# Design review: a minibinder for a Nocardioides polyketide cyclase

The surface this binder covers is a largely hydrophobic stretch of strands and an adjoining helix, bordered by arginines, lysines and glutamines. It belongs to a Nocardioides protein of the polyketide cyclase / dehydrase and lipid transport family. The binder has 66 residues and meets this surface mainly through two helices. All structures and outcomes here are predictions from a structural model, unverified by experiment.

Target sequence: MRTDVAVTQERLIPTRPAAVWSVVADPAMQERLDGRVRLESSSGADGEVGSGYVLAIRVAPLVKMRLTYDVVEADPESRLVAHVTRKGVRYGEQHAELTSGPDGTLLRWTVVVSVGPVTARIAEQSVAQQLTPWLDAVAREAQAVGPA

Starting binder: FDDNVRYRVRLDDGTTYETRGSEFLFVLFLRALFVAHVPPDDDDPEDKALRAVFDAAWDEYLRRQQ

Predicted starting complex, target first:
């Protein structure tokens, strides 16, 4: 039996939506956001529906877990949805939603995963704990893009 | 999970490594995904290695609960 765990966090980033989009929609950027992550492959046009990429995530010094991301929804500078799979099995999805405002771009990041009920609290806690440094890294890289 | 706590993970070959609480929690999360879906394929080297790491991490988690 499996249950869905959904965690959402927001971050106000003092830059324009295009700069934030250039980070969240670029698979190659993932390595700059988390040192445990390497982009192994990509296909299609970055940030467009039908594009995809494979990340190799370091789980131990010599052991990596490969996850496949497929972009299923893309509204430039506004919303990006990717499904996450491994070996053809759907693990979950992630959403990036960007809202422009007077103080910059509000990035709303949601992770939804399917796990067993015994480990659901661990999964929720881990996602929540990982999202903060992830969003900090997105904000850092988006601000480094510079003005339009 | 507290980043001031070190978690020692012992692999099948007897080697060990230490990790911080947030990194250990992340490994437990990836394990939660791994075990919730299709059972690992022992003929796949990646699945075999992941199972060994995830079993070791779960054993350490359980040991600390005692």

Each variant is made from, and compared with, the template, meaning the best design so far. Substitutions are always in the binder.

## The target's strands and their basic edge

L33→F alters a first-helix leucine that rests against target Y91, V113 and V115. This substitution is predicted to weaken binding. The phenylalanine keeps target Y91 and V113 but misses V115, and its rigid ring may fit the strand surface less well than leucine.

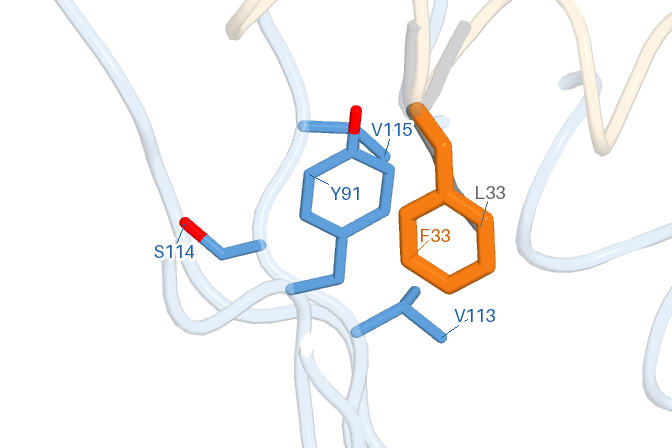
L33→F beside target Y91, V113 and V115, with the old side chain gray, the new one orange and target residues blue. Only one of the repeated predictions is pictured each time, with dashes for its possible hydrogen bonds; only those that persist from model to model count as bonds in the text.

D47→W replaces a second-helix aspartate that forms salt bridges with target R86 and K87. The computed outcome is a decline in binding. Tryptophan only grazes target R86, and its bulk probably cannot make up for the lost charge pairing.

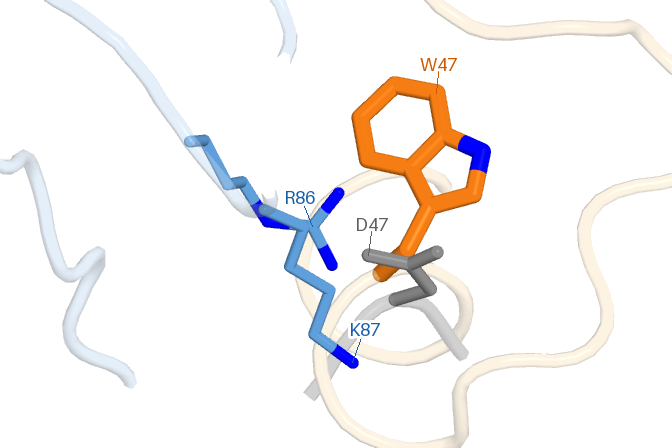
D47→W with target R86 and K87.

At the end of the first helix, H37→L removes a histidine that touches target R2, V89, Y91 and S114 and hydrogen-bonds to the S114 backbone. In silico, affinity falls relative to the template. Leucine retains the other neighbors but loses target S114, suggesting that a polar ring suits this partly polar site better.

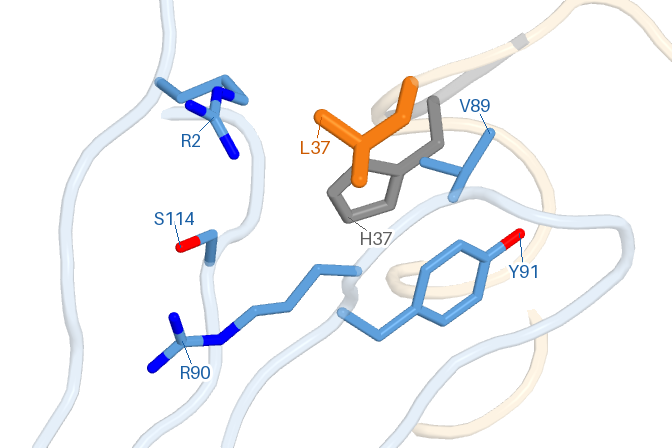
H37→L among target R2, V89, Y91 and S114.

F34→I changes a first-helix phenylalanine lying against target M65. Modelled in complex, the variant seems a weaker binder. Isoleucine touches target M65 and Y91, but hydrogen bonds from binder L25 to target S126 and binder H37 to target S114 disappear. The phenyl ring may help seat the whole helix.

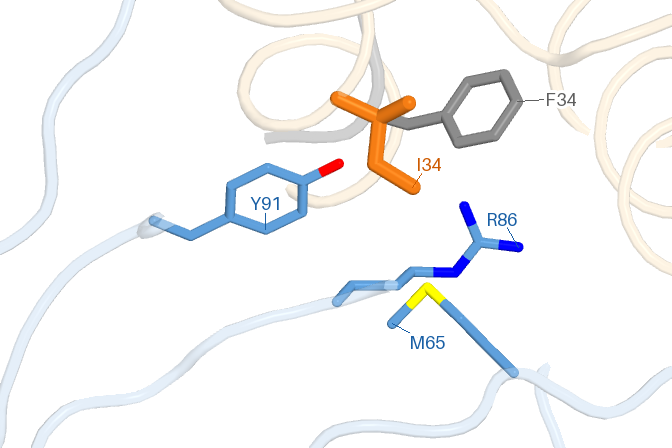
F34→I near target M65, R86 and Y91.

A49→E lengthens a second-helix alanine that contacts target V63. With this substitution, binding is expected to tighten. Glutamate still touches target V63 and forms no salt bridge, while binder L28 and F34 gain contact with target I122 and R86, respectively. Extra negative charge may complement the target's basic edge, though the contacts do not establish this. A49→E joins the template.

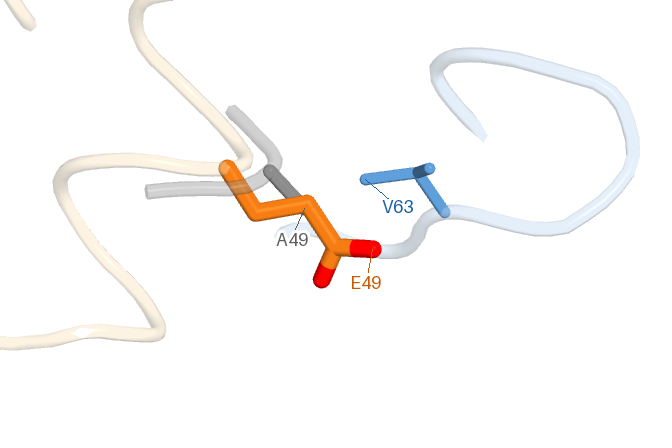
A49→E beside target V63.

D47→Y puts tyrosine in place of the aspartate paired with target R86 and K87. The result is a large decline in predicted binding. The complex cannot be modelled reliably, so the new contacts are unknown. As with tryptophan, trading a carboxylate for a bulky neutral ring is the likely cost.

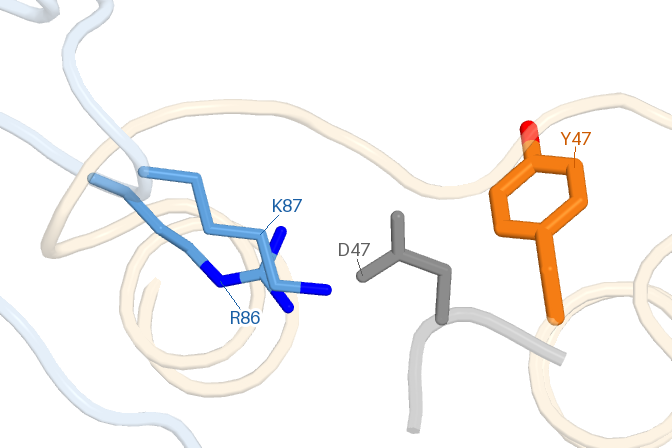
D47→Y laid onto the template's pose, with target R86 and K87.

F34→N replaces the ring that now touches both target M65 and R86. Computed affinity drops far below the template's. Asparagine hydrogen-bonds to target Y91 but gives up the ring's contacts. Taken with the isoleucine result, this suggests that the site needs a large hydrophobic group, for which a hydrogen bond is a poor exchange.

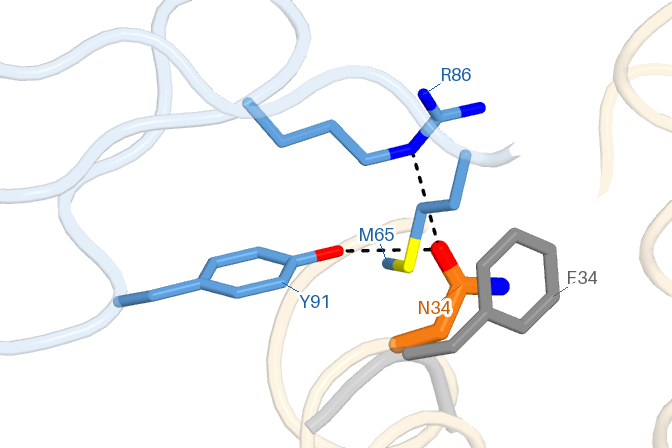
F34→N with target M65, R86 and Y91.

## The target's helix

R31→D reverses the charge of a first-helix residue that only brushes target T119. The modelled variant appears to bind more weakly. Aspartate makes no lasting target contact, and binder L33 and F34 lose target V115 and R86, respectively. The effect may be indirect, since aspartate is generally unfavorable within a helix.

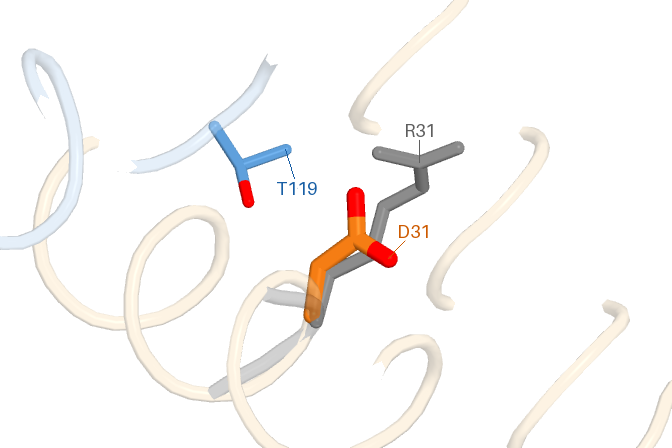
R31→D near target T119.

L25→N alters a first-helix leucine that lies along target Q125, S126 and Q129, with a backbone hydrogen bond to S126. The substitution should leave predicted binding about the same. Asparagine keeps that bond and adds hydrogen bonds to target S126, Q129 and Q130, which plausibly offset the reduced packing.

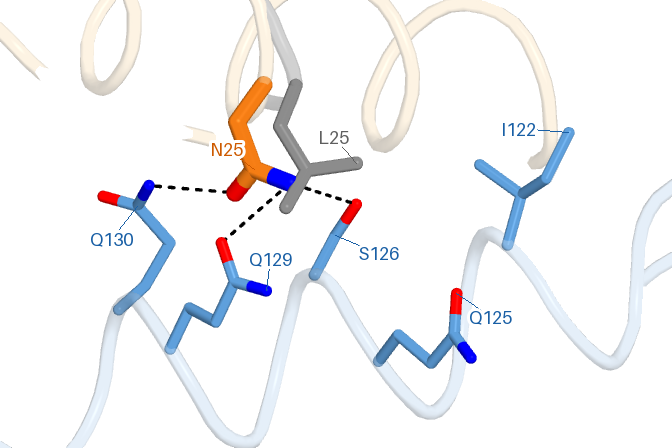
L25→N alongside target Q125, S126, Q129 and Q130.

## The target's strand backbone and sheet face

T19→Y enlarges a threonine on the binder's second strand that has no consistent contact with the target. The predicted outcome is an improvement in binding. Tyrosine hydrogen-bonds to the backbone of target V59, so its length probably bridges a gap that threonine cannot. T19→Y is carried forward alongside A49→E.

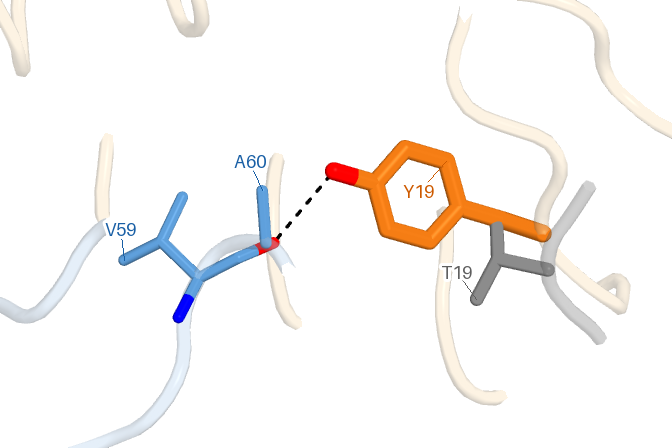
T19→Y with target V59 and A60.

L33→F is made again on this template, where the leucine touches target Y91 and V113. In silico, affinity declines. Phenylalanine keeps both neighbors, so the contacts do not explain the loss, but the same result on two templates points to a preference for leucine's size or shape.

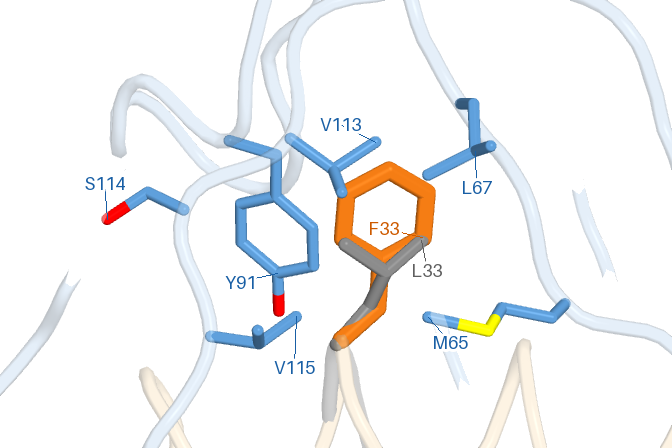
L33→F among target M65, Y91, V113 and V115.

## Along the target's helix

Y61→H changes a tyrosine late in the second helix that leans on target I122. In the modelled complex, the variant seems no different as a binder. Histidine also meets target I122, so a smaller ring apparently suffices. The template keeps its tyrosine.

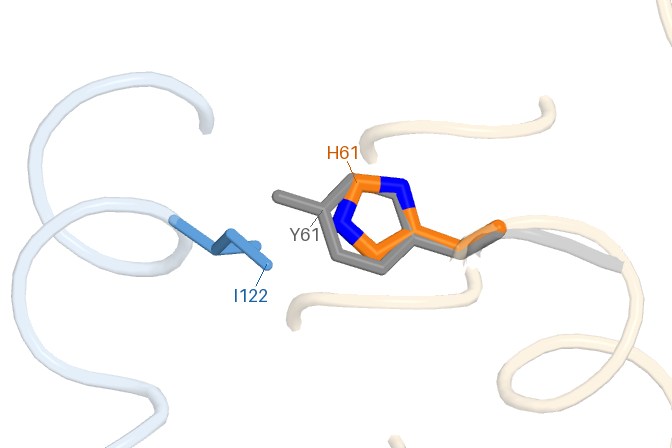
Y61→H beside target I122.

L28→R replaces a first-helix leucine in marginal contact with target I122. Adding this substitution is expected to weaken binding. Arginine hydrogen-bonds to target S126, but binder F1 and L25 lose target Q125, and binder W58 loses target T119. Accommodating the long, charged side chain may disturb the packing around it.

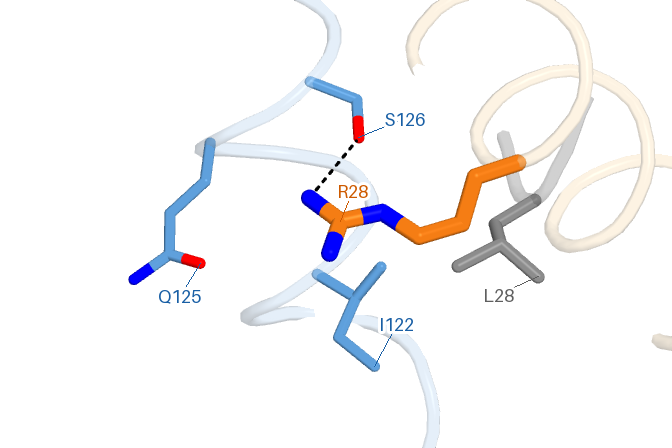
L28→R near target I122, Q125 and S126.

L25→F puts a ring where leucine meets target Q125, S126 and Q129. Computed binding is essentially unchanged. The backbone hydrogen bond to target S126 survives while leucine's packing is lost, and binder F1 picks up target S126 and Q129, perhaps in compensation. Leucine stays in the template.

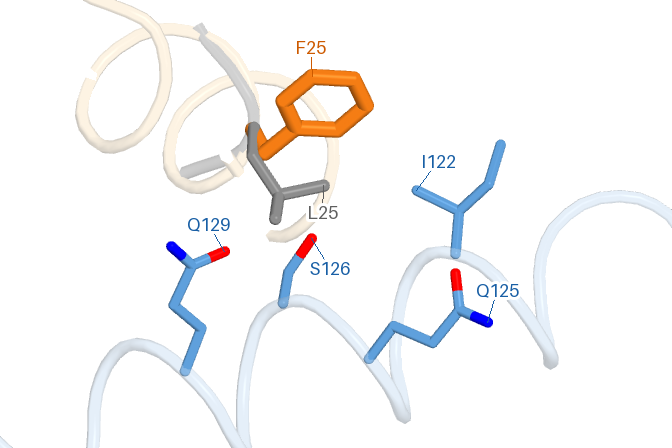
L25→F with target I122, Q125, S126 and Q129.

F26→H alters a first-helix ring that contacts target R36, I57 and Q130. Predicted affinity is on par with the template's. Histidine holds only target R36, which suggests that the other contacts add little.

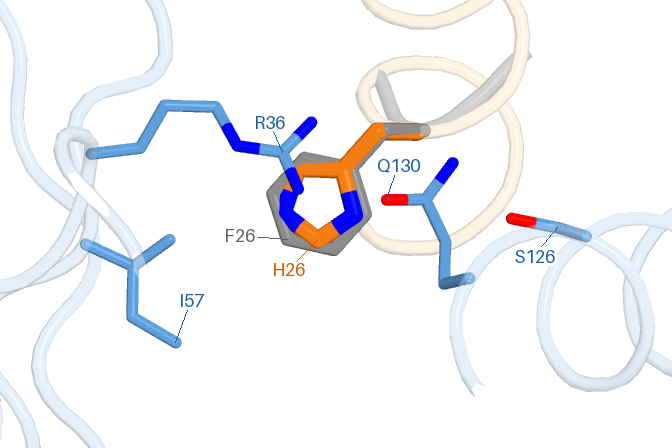
F26→H among target R36, I57 and Q130.

## The hydrophobic center and its rim

L30→Q makes a polar residue of the first-helix leucine that sits against target I57 and M65. As modelled, the variant looks like a weaker binder. Glutamine touches target V59 instead, and binder F34 also loses target M65. An amide probably disrupts this nonpolar cluster.

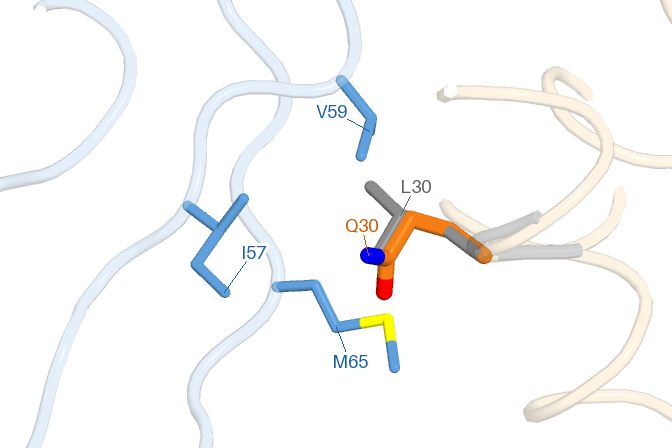
L30→Q beside target I57, V59 and M65.

A36→W enlarges an alanine near the end of the first helix that touches target V115 and makes a backbone hydrogen bond to target R2. The substitution is predicted to make no real difference to binding. Tryptophan spreads over target M1, R2, S114, V115, G116 and P117, but the hydrogen bond goes, as does the contact of binder H37 with target R2. Gains and losses may cancel.

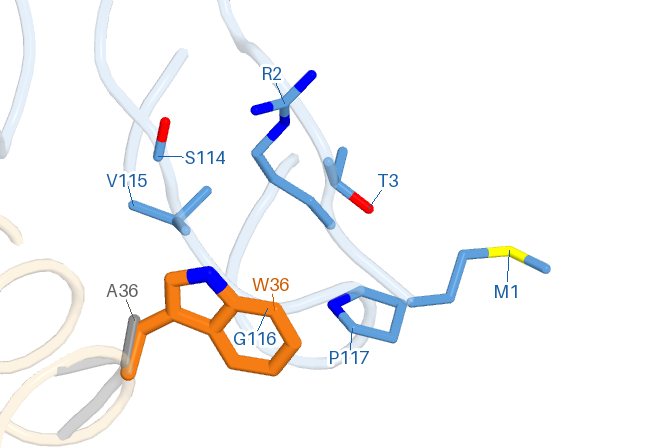
A36→W with target M1, R2, S114, V115, G116 and P117.

E46→M removes a second-helix glutamate that forms salt bridges with target R66 and K87. The computed outcome is no appreciable change in binding. Methionine finds no stable partner on the target. These bridges seem dispensable, possibly because binder D44 and D47 still supply negative charge nearby.

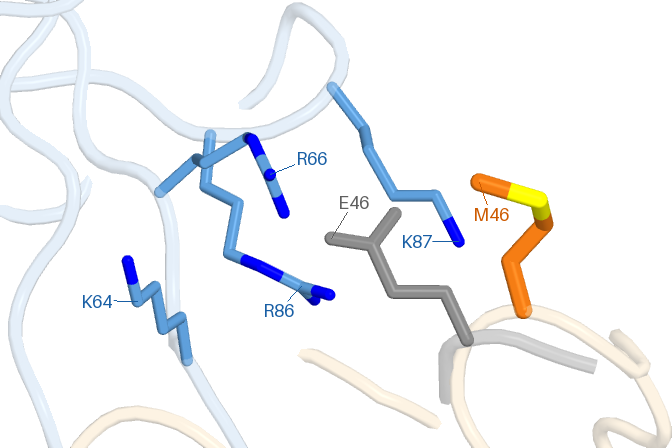
E46→M near target R66, R86 and K87.

F29→E introduces a charge where a first-helix ring contacts target V113, A123, S126 and V127. In silico, affinity is about level with the template's. Glutamate touches and hydrogen-bonds to target S126, while binder L33 regains target V115 and binder H37 bonds to target S114. These gains may compensate, though they do not fully explain why losing so much hydrophobic contact is tolerated.

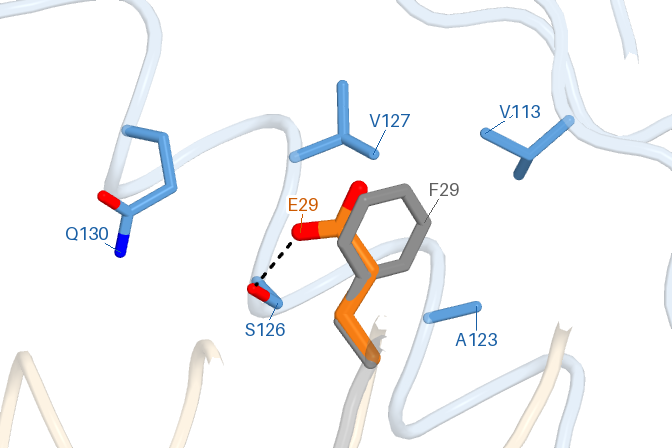
F29→E among target V113, A123, S126 and V127.

## The whole interface

The best design carries T19→Y/A49→E. Its interface is modelled with confidence, and it is predicted to be a far better binder than the starting design.

Final binder: FDDNVRYRVRLDDGTTYEYRGSEFLFVLFLRALFVAHVPPDDDDPEDKELRAVFDAAWDEYLRRQQ

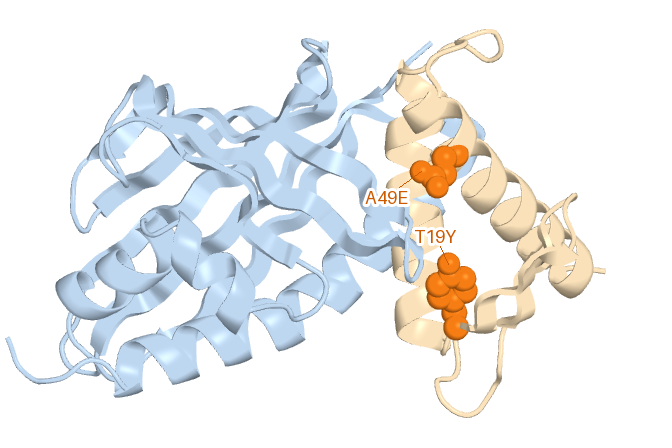
The final complex, with the target pale blue, the binder pale orange and the T19→Y/A49→E side chains as orange spheres.

The predictions favor a hydrophobic face on the binder's first helix, with leucines at 30 and 33 and phenylalanine at 34 covering target I57, M65, Y91 and V113. Beside that face, they favor histidine at binder 37, where the surface turns polar, and aspartate at binder 47 opposite target R86 and K87. The predicted gains come from tyrosine at binder 19, long enough to reach the backbone of target V59, and glutamate at binder 49, whose role is less clear.

Binder positions 25, 26, 29, 36, 46 and 61 tolerate the individual substitutions tried, without benefit. Binder L50, V53, F54 and W58 also make hydrophobic contacts, but their importance is untested.

In the binder, the predictions argue against polar residues at 30 or 34, a smaller side chain at 34, phenylalanine at 33, leucine at 37, aromatics at 47, arginine at 28 and aspartate at 31. They favor a new hydrogen bond most when it comes from a previously unengaged position and leaves the central packing largely intact.